# Designing a minibinder for Micromonas vacuolar protein-sorting-associated protein 25

Target sequence: MAGAFAFPDFFEYPPYFTIQPTPETQRKQIELWKSLILRYCQHHKTHVLNLEEVDHPLFSNPRCDRKLSLDARRTLVDELAKGGGAEWLGSGRTRCVVLWRSVASWGEAMHAWACELGHQGTVVTVGEIADSREGPGGDFVGVDAEIVVRAARYLEATGKAAVLVGEGGDDTGVKFL

Starting binder, 70 residues: SSEREKIKEILRRIIRPLQIPIDGLRRLLKKLNASDGSEEIKKKEDETDKAILFLARPKDKVYKMLRALE

This is the structural model for those sequences.
């Protein structure tokens, strides 16, 4: 069983739930939050965050009655995205993919998974990949469809796969080369 | 609940027959991939790719239903 997630000391410090005005303090605060977001999502295998979930345990501490505002959450995701640690989903800046593991790393893991299971030269759907529980590596287990699509596009760009889109968009497949 | 577990078992039994033709098409693709790569073979590969996507659609939906119950 995975252990309980240990929040860092700053999570018990109420002022850090508001973006701090002093530039040096703000820089340190943002780096602490970025690290927390990545570690939390990695621990829970969370690939998609809904920033509008008011009481999300990542952004809310009931022990000190504090939670990050939506604007603060957006600022943190914007900062993660600058370094490749997140990507926005859609246009509302309310949902994002958290990339605690790079798309390239996911792509190479997906390709290795396909080779191990004998899928080279065949087509596997995004749904089949996303629902696989017997893929290589523990981190690949339960991979979200948003990650699978991005990993497949990476493999397509590097010549290791072709992305096949069916009618309706729900029928996306990956042909492993 | 007991009814929830019964539904999950039914869904699992539906998946196997849906998987059999997909597995067969994947085996056909491997034979085609090992062939001479002629334009005729490439056309058959493309048709087989599309058939796999089509047949996988109901199976993926059943998996989604099963996951929603777990």

The site on this Micromonas protein includes a strand from Gly121 to Thr125, neighbouring strand residues Leu164 and Lys175, and helices and loops bearing Glu128, Asp131, Arg133, Glu134, Asp170 and Asp171. Two binder helices lie against it. Residues numbered above 100 belong to the target, and all others to the binder.

Every structure and outcome here comes from computer prediction, and none from experiment. Each trial modifies the current lead, the best design so far, and is compared with it.

## Trial 1: D60S

Asp60, on the second helix, hydrogen-bonds to Thr125 and sits near the like charge of Glu128. What happens if it becomes a neutral serine?

Predicted binding is essentially unchanged, and the starting design remains the current lead. Ser60 keeps the hydrogen bond and avoids the repulsion, while salt bridges elsewhere are both gained and lost. The acid seems neither necessary nor very costly.

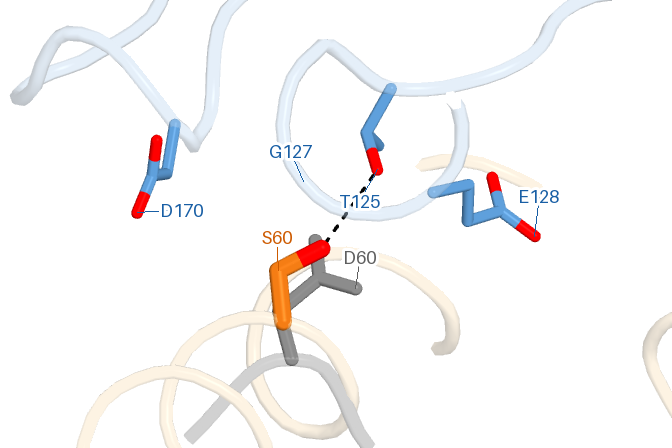
D60S near Thr125 and Glu128, with the old side chain gray, the new one orange and target residues blue. Throughout, dashed lines are the polar contacts of just the one model drawn; the text follows the consensus of the predictions, so the two can differ.

## Trial 2: L29S + D49I

Leu29, on the first helix, rests against Thr122. Asp49, on the second, touches Val123 and Leu164 and forms a salt bridge with Lys175. What follows when the first turns polar and the second hydrophobic?

The pair is predicted to improve binding and becomes the current lead. Ser29 hydrogen-bonds to Thr122 and the Gly121 backbone, though Asn33 loses its own bond to that backbone. Ile49 lies against Thr122, Val123 and Lys175, and Glu45 takes over the salt bridge. Either replacement, or both, could account for the gain.

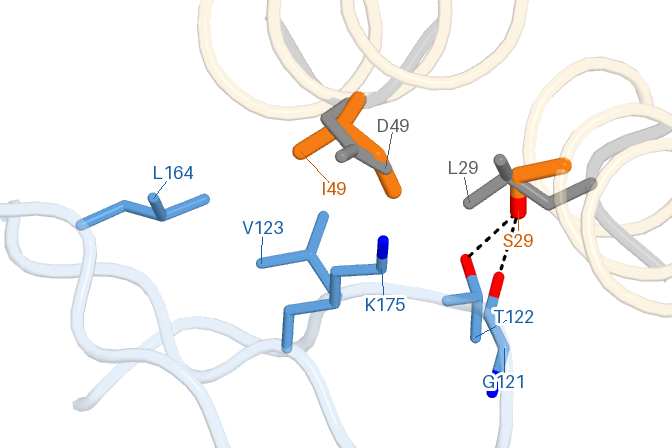
L29S + D49I beside Gly121, Thr122, Val123, Leu164 and Lys175.

## Trial 3: K59D

In the current lead, Lys59 on the second helix bridges to Glu128 and Glu134. How does reversing its charge play out?

The predicted effect is strongly negative, and the replacement is dropped. The binder no longer has a reliable placement, probably because an acid now faces acids where there was attraction before.

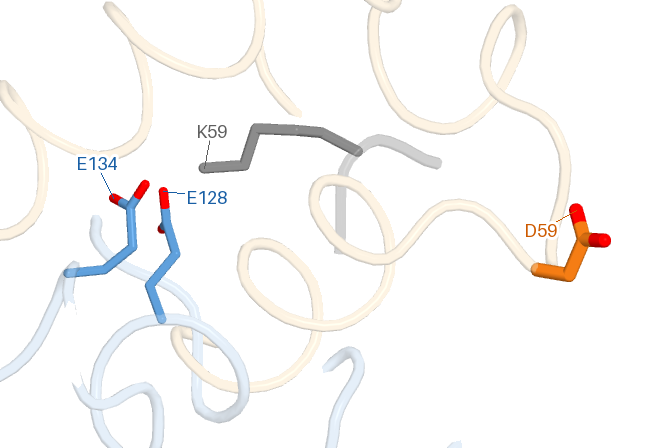
K59D laid onto the earlier pose, near Glu128 and Glu134.

## Trial 4: N33Q + I49D

Asn33, on the first helix, touches Gly121, while Ile49 covers Thr122, Val123 and Lys175. What comes of lengthening the amide and returning position 49 to aspartate?

This is predicted to impair binding severely, so neither is kept. Gln33 still touches Gly121 and Asp49 pairs with Lys175, but Ser29 loses Thr122 and Leu53 loses Val123. A charge beside Val123 may loosen the packing, although Gln33 could share the blame.

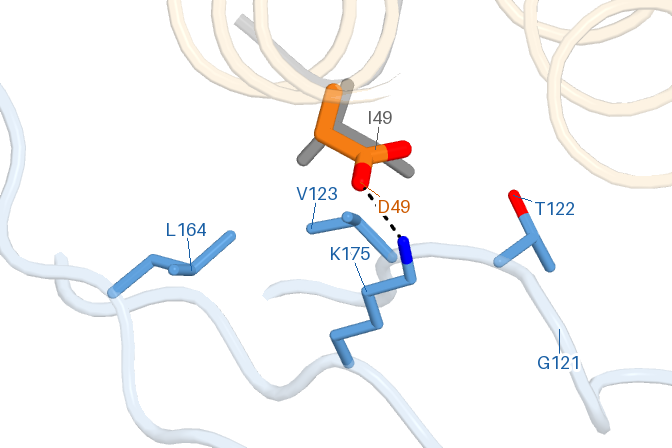
I49D beside Thr122, Val123 and Lys175.

## Trial 5: Y63R

Tyr63, on the second helix, only grazes Asp131 and Arg133. What does arginine do in its place?

The predicted effect is positive, and Arg63 joins Ser29 and Ile49 in the current lead. It lies against Asp131 and Glu134 and forms a salt bridge with the latter. A long, positive side chain plausibly suits this acidic loop better than an uncharged ring.

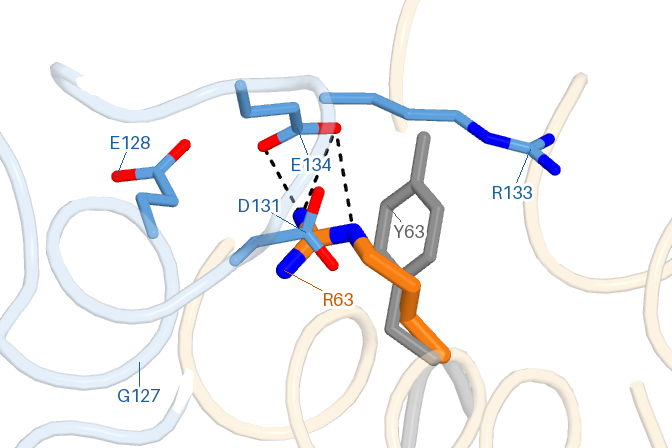
Y63R near Asp131, Arg133 and Glu134.

## Trial 6: A56T + R63K

Ala56, on the second helix, scarcely reaches Thr125, and Arg63 engages Asp131 and Glu134. How do threonine and lysine compare?

Together they are predicted to impair binding and are set aside. Thr56 meets Thr125 and Glu128. Lys63 bridges to Asp131 but loses arginine's packing and its link to Glu134. Arginine's broad tip may fit better, or Thr56 may crowd the interface.

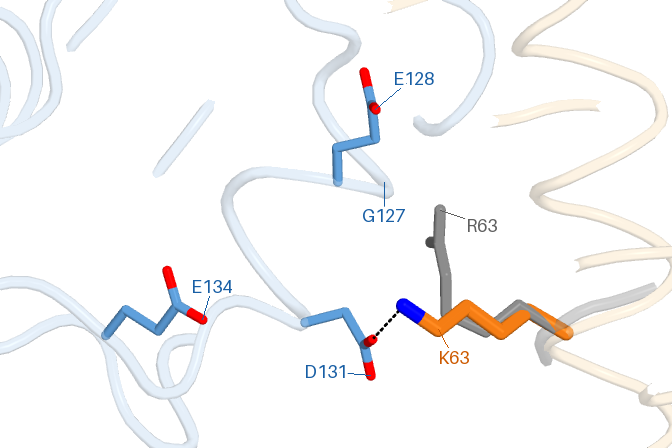
R63K near Asp131 and Glu134.

## Trial 7: I49W + I52M

Ile49 touches Thr122, Val123 and Lys175, and Ile52, a helical turn away, also meets Val123. What is the effect of tryptophan and methionine here?

The predicted effect is strongly negative, and both isoleucines stay. Trp49 contacts Val123 and Leu164, and Met52 still meets Val123, but the binder shifts. Ser29 loses its hydrogen bonds and Leu53 leaves Val123. The ring's bulk is a plausible cause, though Met52 may contribute.

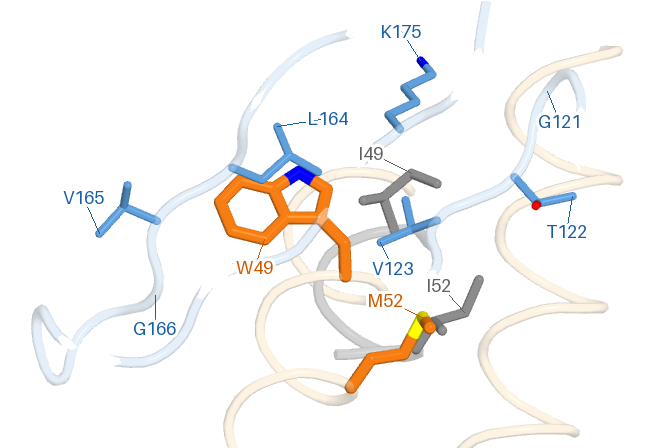
I49W + I52M near Thr122, Val123, Leu164 and Lys175.

## Trial 8: R57T

Arg57, on the second helix, leans on Asp171 and hydrogen-bonds to its backbone. How does a short polar residue fare?

Threonine is predicted to impair binding, so Arg57 stays. Thr57 touches Asp171 without the hydrogen bond, and Arg63 and Arg67 lose packing against the loop from Asp131 to Glu134. Arginine's reach may help steady this part of the helix.

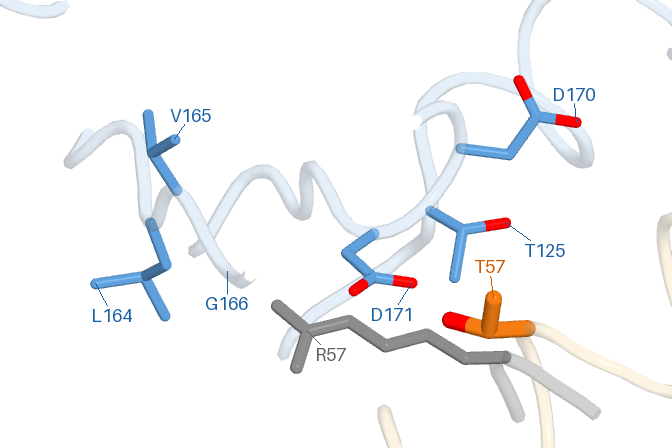
R57T near Asp170 and Asp171.

## Trial 9: R26Y + K30E

On the first helix, Arg26 and Lys30 both touch Thr122. Arg26 also bonds to the Val123 backbone and pairs with Glu128, while Lys30 bonds to the Gly118 backbone. What if they become an aromatic residue and an acid?

The predicted effect is strongly negative, and the current lead stands. The binder adopts another pose, with Tyr26 against Ala162, Leu164 and Lys175, and Glu30 making no lasting contact. Losing the backbone hydrogen bonds probably unmoors the helix, but the two replacements cannot be judged separately.

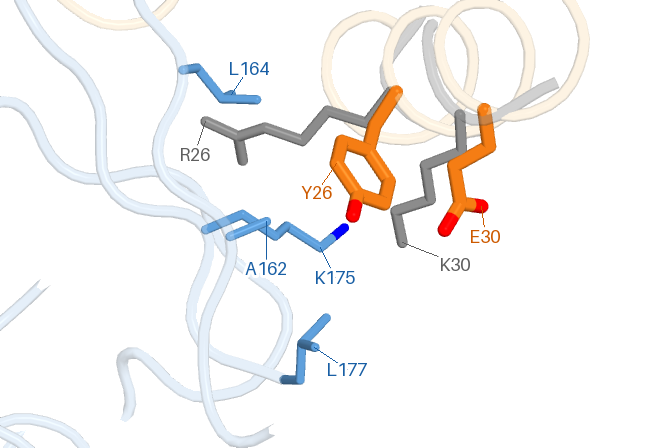
R26Y + K30E with the old binder laid onto the new pose, near Ala162, Leu164 and Lys175.

## Trial 10: E70W

Glu70, in the binder's terminal loop, forms a salt bridge with Arg133. What does tryptophan do there?

It is predicted to impair binding greatly and is discarded. No dependable pose emerges. The lost charge pair may matter, but it does not readily explain so large an effect from a terminal residue.

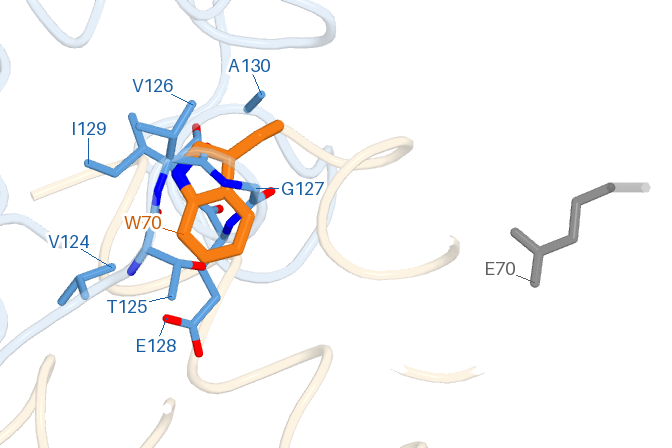
E70W laid onto the earlier pose, with target residues Val124 to Ala130.

## Trial 11: N33L + E70D

Asn33 touches Gly121, and Glu70 pairs with Arg133. What results from a leucine at the first and a shorter acid at the second?

The predicted effect is negative, and neither carries forward. Leu33 keeps the Gly121 contact, but Asp70 has no stable partner and Arg63 loses its packing against Glu134. Aspartate may be too short for Arg133, though a cost from Leu33 cannot be excluded.

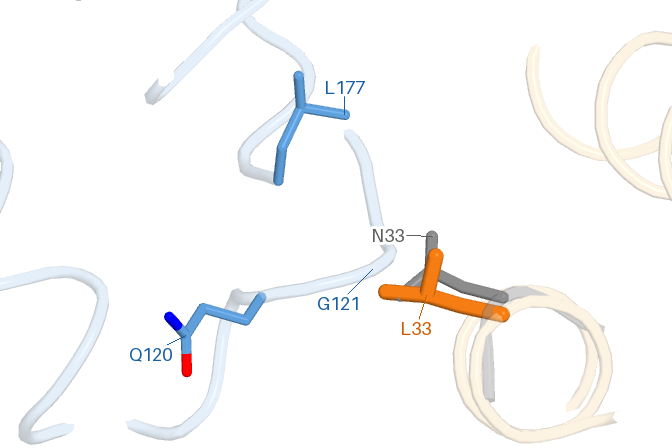
N33L beside Gln120 and Gly121.

## Trial 12: R26D

Arg26 contacts Thr122, the Val123 backbone and Glu128. What happens when it alone changes, to aspartate?

The replacement is predicted to impair binding sharply, so Arg26 remains. The binder finds no convincing position. Aspartate lacks arginine's reach and hydrogen-bond donors, and it would be expected to repel Glu128.

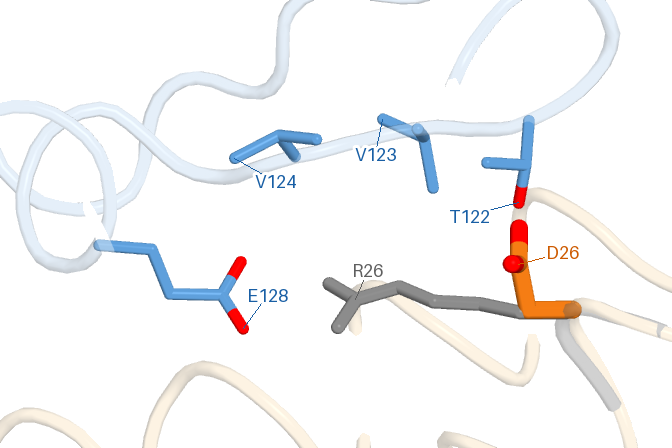
R26D laid onto the earlier pose, near Thr122, Val123 and Glu128.

## Trial 13: L53N

Leu53, on the second helix, sits against Val123 and Leu164. How does the similarly sized but polar asparagine compare?

The predicted effect is strongly negative, and leucine is retained. Asn53 merely brushes Val123, Thr125, Leu164 and Gly173, and Arg57 loses its hydrogen bond to Asp171. An amide probably cannot replace leucine's close hydrophobic fit.

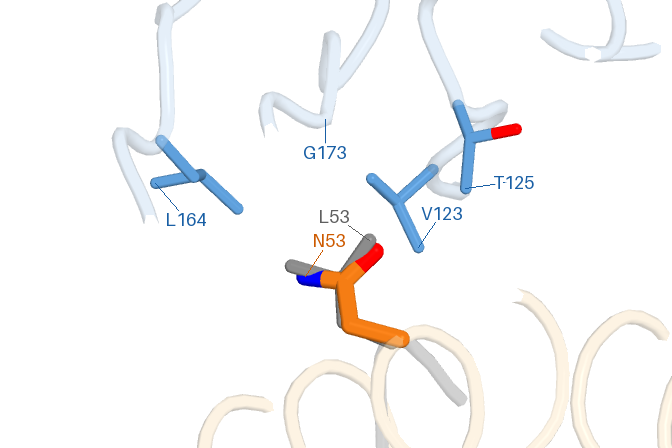
L53N among Val123, Thr125, Leu164 and Gly173.

## Trial 14: I49Y

Ile49 rests on Thr122, Val123 and Lys175. What does tyrosine do as the only replacement?

Tyrosine is predicted to impair binding heavily and is not kept. It preserves those contacts and adds Leu164, yet Arg57 loses its bond to Asp171 and Lys64 its salt bridge with Asp170. As tryptophan also suggested, a large ring may push the helix out of place.

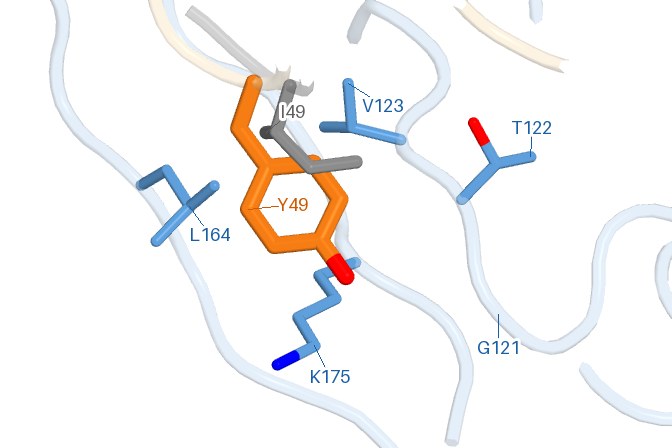
I49Y beside Thr122, Val123, Leu164 and Lys175.

## Trial 15: I52P

Ile52 meets Val123 from the middle of the second helix. What follows if it becomes proline?

The predicted effect is strongly negative, so Ile52 stays. The binder's placement becomes uncertain. Proline cannot donate a backbone hydrogen bond and probably distorts the helix, so this may say more about the fold than about the Val123 contact.

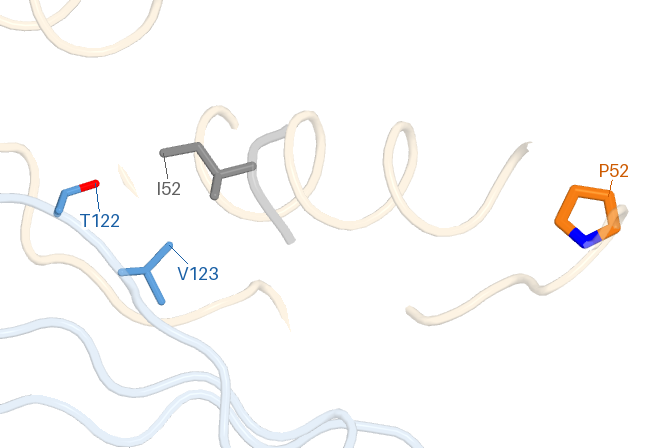
I52P laid onto the earlier pose, near Thr122 and Val123.

## Trial 16: I49E

Ile49 touches the charged Lys175 as well as Thr122 and Val123. How does glutamate fare between them?

It is predicted to impair binding, leaving the current lead unchanged. Glu49 bridges to Lys175 and touches Val123 and Leu164, but the Thr122 contact goes and Ile52 leaves Val123. With Glu45 already paired to Lys175 in the current lead, another acid seems a poor trade for hydrophobic packing.

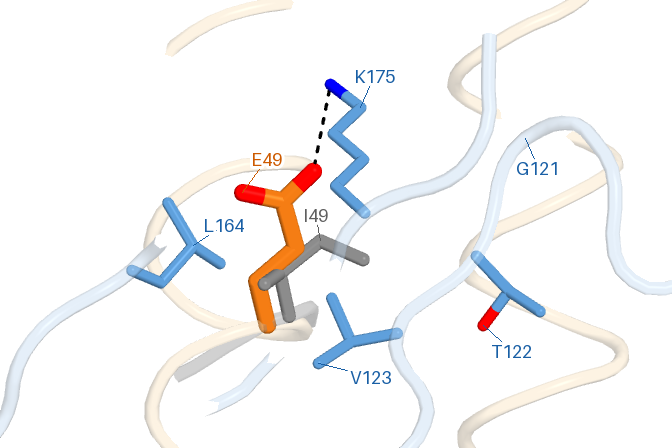
I49E beside Thr122, Val123, Leu164 and Lys175.

## What this target wants from a binder

The best design overall carries L29S + D49I + Y63R. Its modelled interface is confident, and it is predicted to bind far better than the starting design.

Final sequence: SSEREKIKEILRRIIRPLQIPIDGLRRLSKKLNASDGSEEIKKKEDETIKAILFLARPKDKVRKMLRALE

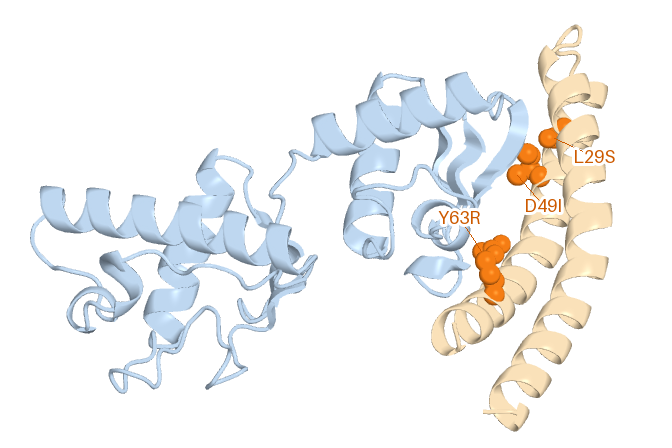
The whole final complex, with the target pale blue, the binder pale orange and side chains that differ from the start as orange spheres.

The predictions favor medium-sized aliphatic side chains over Val123 and Leu164, supplied by Ile49, Ile52 and Leu53. They disfavor aromatic rings or acids at 49, a polar amide at 53 and proline at 52.

Along the stretch from Gly118 to Val123, the favored design offers hydrogen-bond donors to the target backbone. Arg26 has the clearest support, since Ser29 and Lys30 are only ever changed alongside another residue.

Facing the target's acids, the predictions favor long, positive side chains: Arg26 and Lys59 at Glu128, Arg63 at Glu134 and Arg57 at Asp171. Acids at 26 or 59 and a short residue at 57 are best avoided. The binder's own acids appear better placed at the edges, with Glu45 at Lys175 and Glu70 at Arg133, while position 60 accepts either aspartate or serine beside Thr125.